# Side-chain replacements in a minibinder against flavin reductase

The target was flavin reductase from *Enterobacter agglomerans*.

Target sequence: MLEKNAFRDAMSNLPTGVNIVTSVGPFGSAACTVSSFCSVTDVPPTILVCINRSSKSNQVIKDNGSLCVSILAENQSSIAVYCANHQSSVQERLASFDKEVMVTGSPAVLDSVCNLDCIVDNIVESGTHSVFFCKVISTRICESREALIYYRRNYHRIPGVFLPNM

Starting minibinder: MVKLSKEFEEILEKLDDDDEEDKKFKKRLERVVDWVEENKPKRQRFWALKNKGKKYLITVLVNEDRTIDIKEI

Computed backbone of the complex, before any changes:
Amino acid sequence: MLEKNAFRDAMSNLPTGVNIVTSVGPFGSAACTVSSFCSVTDVPPTILVCINRSSKSNQVIKDNGSLCVSILAENQSSIAVYCANHQSSVQERLASFDKEVMVTGSPAVLDSVCNLDCIVDNIVESGTHSVFFCKVISTRICESREALIYYRRNYHRIPGVFLPNM
Amino acid sequence: MVKLSKEFEEILEKLDDDDEEDKKFKKRLERVVDWVEENKPKRQRFWALKNKGKKYLITVLVNEDRTIDIKEI
Repeated sequence: MLEKNAFRDAMSNLPTGVNIVTSVGPFGSAACTVSSFCSVTDVPPTILVCINRSSKSNQVIKDNGSLCVSILAENQSSIAVYCANHQSSVQERLASFDKEVMVTGSPAVLDSVCNLDCIVDNIVESGTHSVFFCKVISTRICESREALIYYRRNYHRIPGVFLPNM
Repeated sequence: MVKLSKEFEEILEKLDDDDEEDKKFKKRLERVVDWVEENKPKRQRFWALKNKGKKYLITVLVNEDRTIDIKEI
């Protein structure tokens, strides 16, 4: 069986976006940093996020059944660091960034690249994490923003040089 | 004022107070009503709840009143 550190080292070579997952509803509030995010299918519009089962946000999201994914902009790495810090409370995390309430009521990080407002459709448990399959109800895009990248355990911006089409 | 849709009231009436899953679901629906009364949201809200393998979309519709609706999805 592959050692944990070997697996983590391999996965650090995958550049990812950096996302904040939030939920506010009758069963509590959630805010956490997530890089395990991808699209699943477009009919219906579906994404997935993976959230550690030990996180308090995990149970809140399960209980509310709704969430918002905010794809962070290149100047928002401090939000990512803060919302990943085990010492910060959910209330402190939610207070640390400007936000706008989406259609489901979940708070979206203001001025991020993109916000995806979702209803949780299905949940699969896998080891230490839950995979939340979510139907996207509404979106918001800020086209003037460039994405924050996480790669080899560092935050990066996308360089301003496009590769030529051949 | 909080109002419950016809569908919401019908589901509450069908829940069996002697069934453990239905009892938990009823408490969760009551929590939703309490939350709407306490927070008085000014815009629509959506949440998804489960009971006995079925999924329900809870919608809060905001007009002069706040109406809580439920639909199996």

All structures and changes in binding reported here were predicted by computation, and none was measured.

## Leu49 to Tyr

The first mutant, Leu49 to Tyr, was predicted to hurt binding severely. Leu49, in the binder's second strand, had rested against target Phe27, whereas the mutant could not be placed reliably. Tyrosine may have been too bulky, and the starting sequence remained the working design.

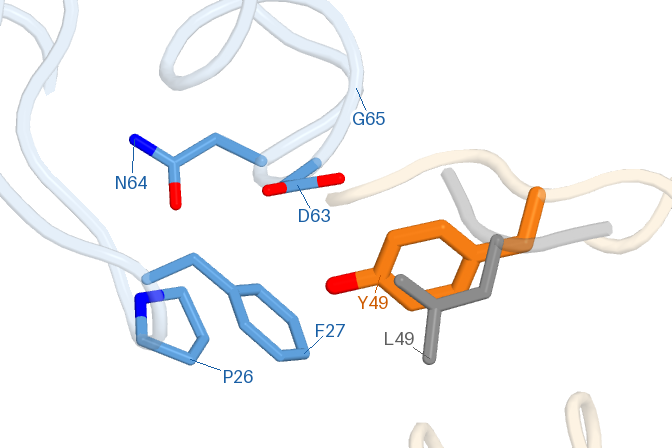
Leu49 to Tyr near target Phe27 and Asn64, with the old side chain gray, the new one orange and target residues blue. Each close-up shows one of several predicted models, with close polar atoms joined by dashes; the text counts only contacts that most of the models share.

## Ala48 to Phe

Following replacement of Ala48 with Phe, the modelled complex was far less stable. This second-strand alanine had lain against target Gly65 and formed a backbone hydrogen bond with target Asn64. No dependable pose emerged, suggesting that the close backbone approach left no room for a ring.

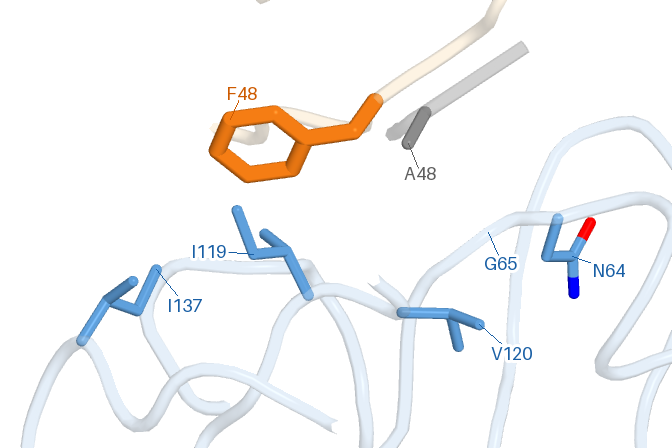
Ala48 to Phe near target Asn64, Gly65 and Ile119.

## Ala48 to Leu

The Ala48 to Leu mutation compromised predicted affinity. Leucine preserved the interactions with target Asn64 and Gly65, so the contacts alone did not explain the loss, although milder crowding was plausible.

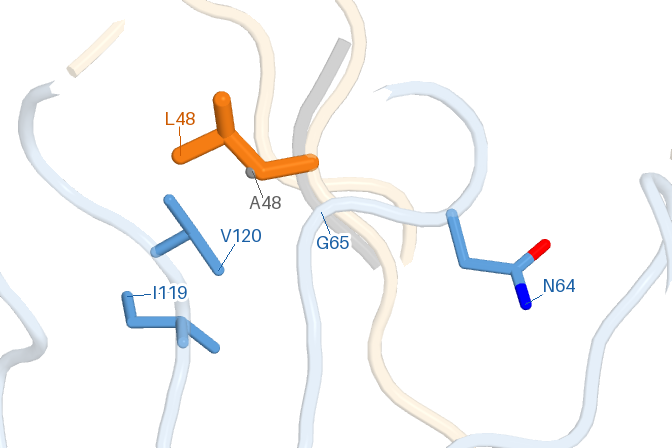
Ala48 to Leu beside target Asn64 and Gly65.

## Val32 to Leu and Lys50 to Ala

Together, Val32 to Leu and Lys50 to Ala were expected to weaken binding greatly. Val32, in the binder's second helix, had touched target Pro26 and Phe27, while Lys50, in its second strand, had no persistent partner on the target. The mutant's placement was uncertain, and neither replacement could be blamed individually.

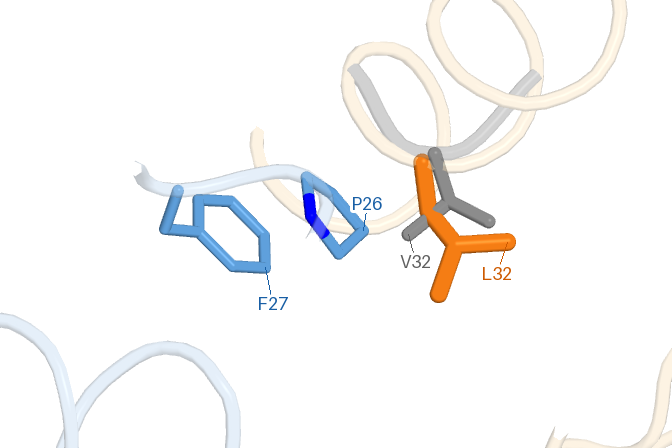
Val32 to Leu beside target Pro26 and Phe27.

## Trp35 to Asn

For Trp35 to Asn, computed affinity was roughly maintained. The second-helix tryptophan had covered target Gly25 and Pro26 and hydrogen-bonded to the Gly25 backbone. Asparagine reached only Pro26, and binder Trp47 lost contact with target Asn64. These losses had no evident cost, but without a gain the working design kept tryptophan.

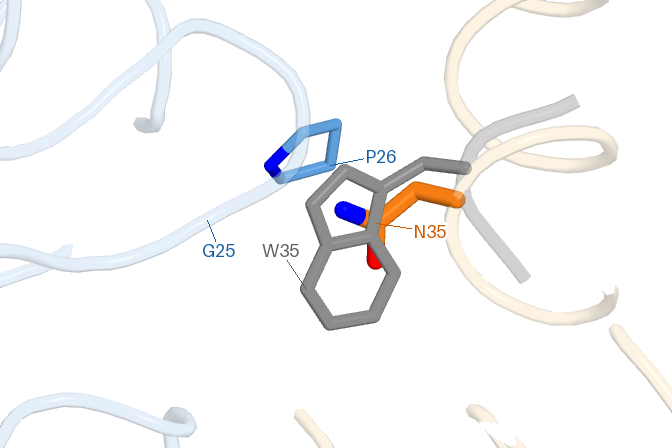
Trp35 to Asn beside target Gly25 and Pro26.

## Trp35 to Tyr

The next replacement, Trp35 to Tyr, was predicted to help binding. Tyrosine still covered target Gly25 and Pro26, though without the hydrogen bond. Binder Trp47 left target Asn64, while binder Phe46 gained a backbone hydrogen bond with target Val103, so the benefit may have come from a shift in the strand. This mutant became the working design.

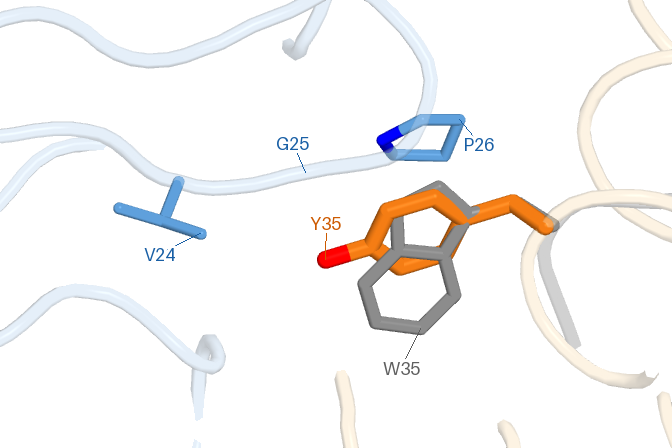
Trp35 to Tyr near target Val24, Gly25 and Pro26.

## Tyr35 to Arg

Following Tyr35 to Arg, the predicted complex was much less stable. Arginine touched target Pro26 but not Gly25, and binder Arg31 no longer lay against Pro26. A flexible, charged chain probably fitted this uncharged loop poorly.

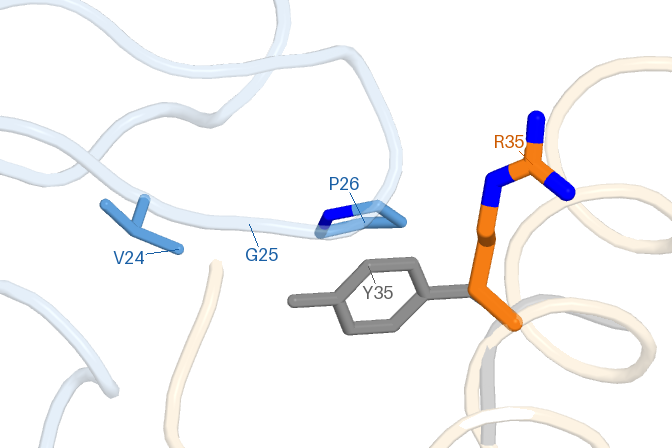
Tyr35 to Arg near target Val24, Gly25 and Pro26.

## Arg45 to Ser

The Arg45 to Ser mutation largely spared predicted affinity. This second-strand arginine had leaned on target Gly105, whereas serine only grazed target Val103 to Gly105. Nearby hydrogen bonds rearranged, with binder Phe46 exchanging target Val103 for Ser66 and binder Trp47 releasing target Thr104. The long side chain appeared dispensable, but serine was not adopted.

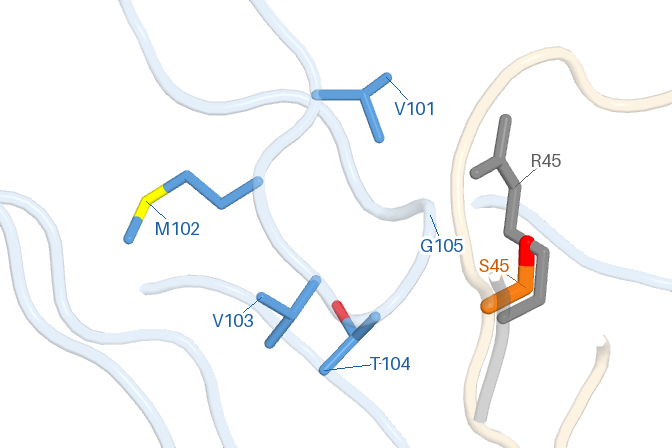
Arg45 to Ser near target Val103, Thr104 and Gly105.

## Phe46 to Arg and Trp47 to Val

Combining Phe46 to Arg with Trp47 to Val was expected to weaken binding sharply. In the binder's second strand, Phe46 had sat against target Val103, Ile119 and Ile137, while Trp47 had touched target Pro26 and hydrogen-bonded to the target's Thr104 backbone. No convincing complex was obtained. A charge in that hydrophobic patch was a likely liability, although the replacements were not separated.

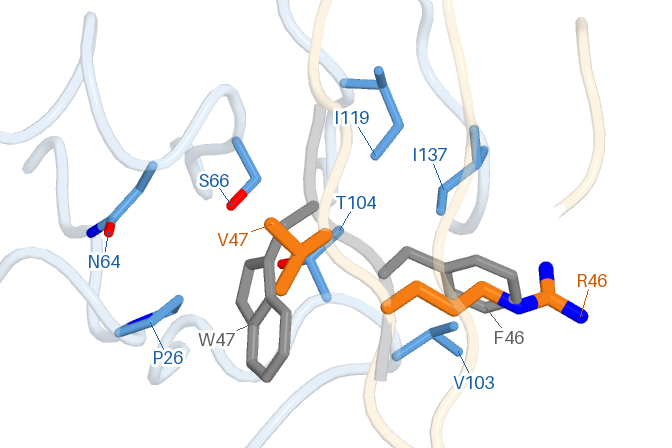
Phe46 to Arg and Trp47 to Val near target Pro26, Val103, Ile119 and Ile137.

## Trp47 to His

With Trp47 to His, modelled affinity was essentially maintained. The smaller ring kept the contact with target Pro26 but lost the hydrogen bond to target Thr104. Binder Ala48 reached target Ile119, and binder Arg45 left target Gly105. The full indole seemed unnecessary, though the working design retained it.

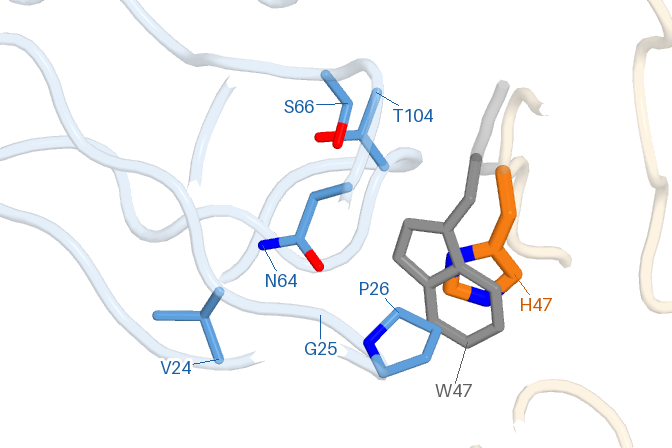
Trp47 to His near target Pro26 and Thr104.

## Arg31 to Asn

Turning to Arg31 to Asn, the prediction was that it hurt binding. From the binder's second helix, arginine had lain across target Pro26 and Phe27 and hydrogen-bonded to the Pro26 backbone. Asparagine touched only Phe27, presumably being too short to make that bond.

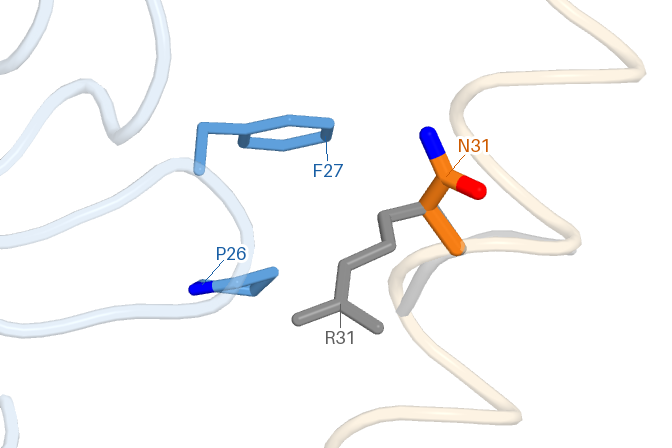
Arg31 to Asn beside target Pro26 and Phe27.

## Ala48 to His

After Ala48 to His, the computed complex was far less stable. The binder could no longer be positioned with confidence, leaving alanine's interactions with target Asn64 and Gly65 unconfirmed. As with phenylalanine and leucine, added bulk was the likely cause.

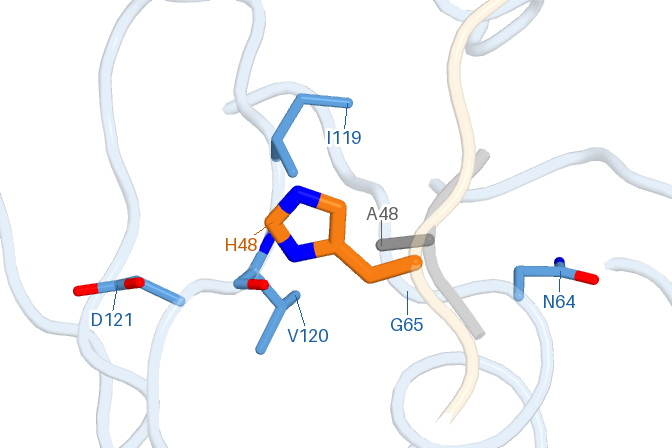
Ala48 to His near target Asn64, Gly65 and Asp121.

## Arg28 to Leu

The Arg28 to Leu mutation severely compromised predicted affinity. This second-helix arginine had rested on target Phe27 while forming a salt bridge and a hydrogen bond to the backbone of target Asp63. Leucine kept only the Phe27 contact, and binder Arg43 lost its hydrogen bond to target Val101. Hydrophobic contact apparently could not substitute for the charge pairing.

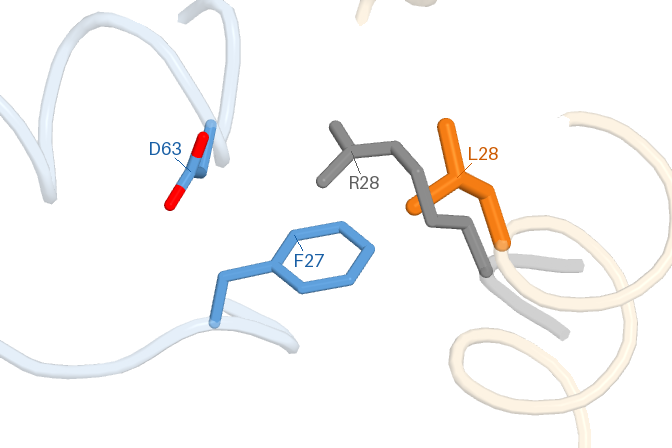
Arg28 to Leu beside target Phe27 and Asp63.

## Tyr35 to His and Arg43 to Val

Tyr35 to His with Arg43 to Val was expected to weaken binding. Histidine still covered target Gly25 and Pro26. Valine, in a binder loop, lacked arginine's hydrogen bond to the target's Val101 backbone and found no lasting contact. Either replacement could have been responsible.

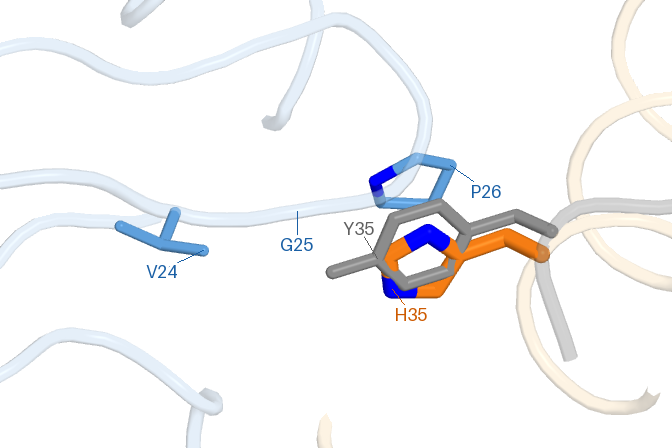
Tyr35 to His near target Val24, Gly25 and Pro26.

## Phe46 to Leu

For Phe46 to Leu, predicted affinity improved. Leucine kept contact with target Val103, Ile119 and Ile137 and added Thr104, although the backbone hydrogen bond with Val103 disappeared. Binder Gln44 also reached target Val103. A smaller, branched side chain may have nestled better into this aliphatic patch, and the mutant became the working design.

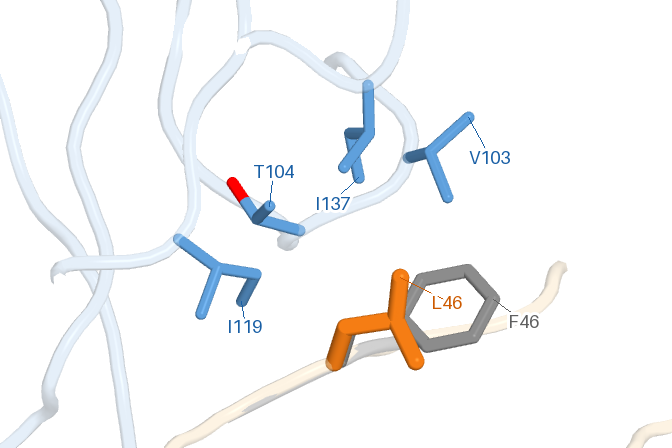
Phe46 to Leu among target Val103, Thr104, Ile119 and Ile137.

## Tyr35 to Trp and Arg43 to His

The next mutant paired Tyr35 to Trp with Arg43 to His and was predicted to help binding. Tryptophan restored the hydrogen bond to target Gly25, while histidine lay against target Val101 instead of hydrogen-bonding to it.

The backbone of binder Leu46 gained hydrogen bonds to target Ser66 and Thr104, and binder Trp47 gained one to target Val24. Binder Val32, Gln44 and Leu46 lost contact with target Phe27, Val103 and Ile119, respectively. Better seating of the strand may have outweighed these losses, though neither replacement could be credited alone. Both entered the working design.

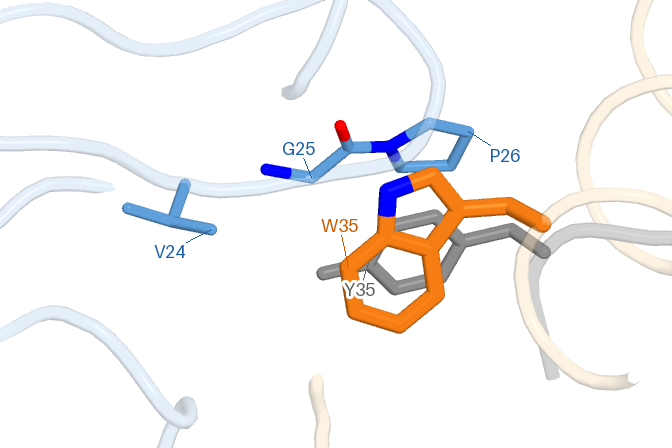
Tyr35 to Trp near target Val24, Gly25 and Pro26.

## Arg31 to Phe

Following Arg31 to Phe, the modelled complex was much less stable. The ring touched target Pro26 and Phe27, and binder Val32 regained Phe27, but the hydrogen bond to the Pro26 backbone was gone. Asparagine had also lost that bond, suggesting that it mattered.

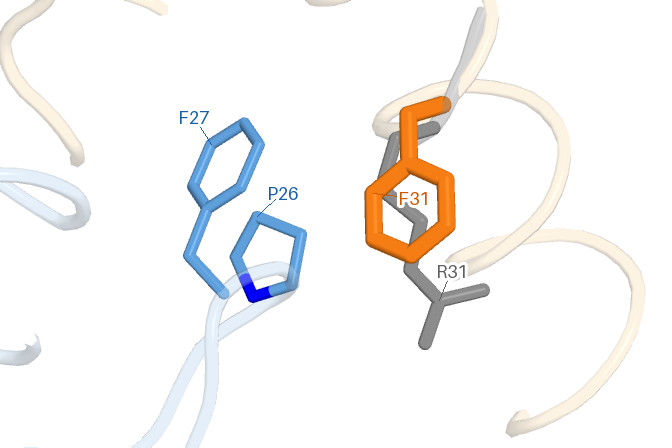
Arg31 to Phe beside target Pro26 and Phe27.

## Arg45 to Glu

The Arg45 to Glu mutation left predicted affinity about the same. Arginine had by now been hydrogen-bonding to the backbone of target Gly105, whereas glutamate merely brushed target Val24 and Val103 to Gly105. Binder Val32 again reached target Phe27. Even charge reversal seemed tolerated here, but it was not carried forward.

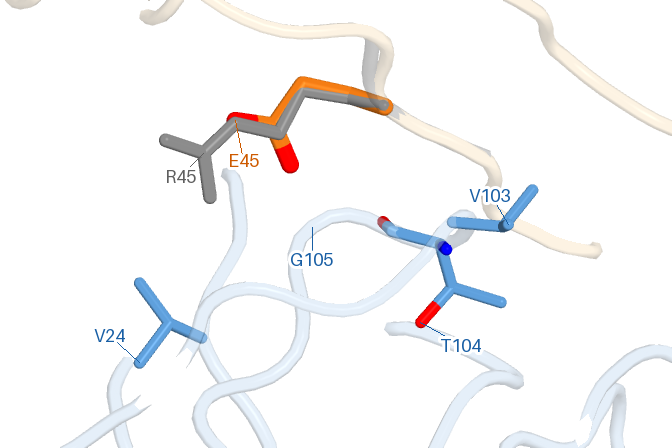
Arg45 to Glu near target Val24, Val103, Thr104 and Gly105.

## Trp35 to Leu

Trp35 to Leu was expected to weaken binding greatly, and tryptophan was kept. Leucine touched target Gly25 and Pro26 but could not hydrogen-bond to Gly25. Binder Leu46 lost its bonds to target Ser66 and Thr104, and binder Trp47 switched from target Val24 to Thr104. Tyrosine and asparagine had fared acceptably without the Gly25 bond, so disturbance of the strand was the likelier explanation.

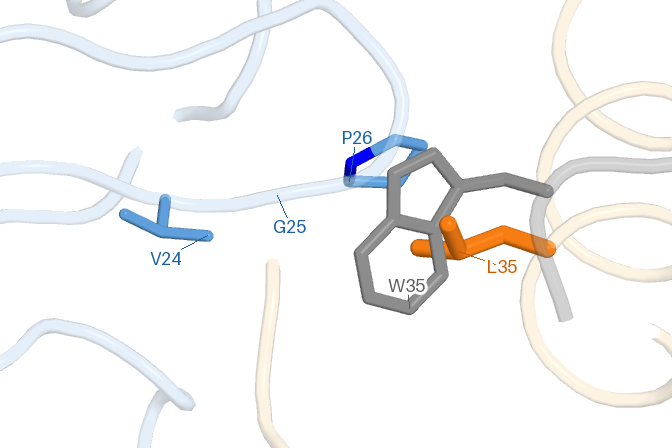
Trp35 to Leu near target Val24, Gly25 and Pro26.

## The resulting design and the target's preferences

The best design differed from the start by Arg43 to His and Phe46 to Leu, position 35 having returned to tryptophan. It was predicted to bind far better than the starting minibinder, with a confidently modelled interface.

Final sequence: MVKLSKEFEEILEKLDDDDEEDKKFKKRLERVVDWVEENKPKHQRLWALKNKGKKYLITVLVNEDRTIDIKEI

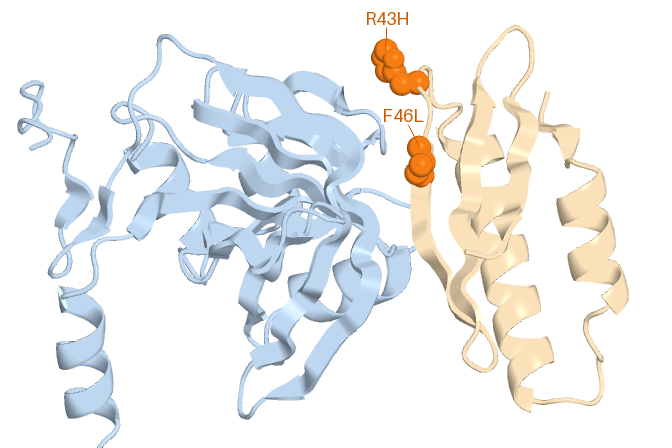
The final complex, with the target pale blue, the binder pale orange and side chains differing from the start as orange spheres.

On the binder's second helix, the predictions favored long, charged hydrogen-bond donors, with Arg28 pairing with target Asp63 and Arg31 reaching the target's Pro26 backbone. Hydrophobic replacements fared badly at both. Binder position 35, over target Gly25 and Pro26, was best served by tryptophan or tyrosine, depending on the surrounding sequence. It tolerated asparagine but not arginine or leucine.

On the binder's second strand, they favored leucine at 46 near target Val103, a small alanine at 48 against target Gly65, and leucine at 49 against target Phe27. Extra bulk at 48 or 49 was to be avoided, as was, less certainly, charge at 46. Binder position 45 was permissive, and 47 accepted histidine. Binder His43 and Val32 were supported only by paired replacements, while the contacts of binder Lys55 and Leu57 with target Asp121 and Ile119, respectively, went untested.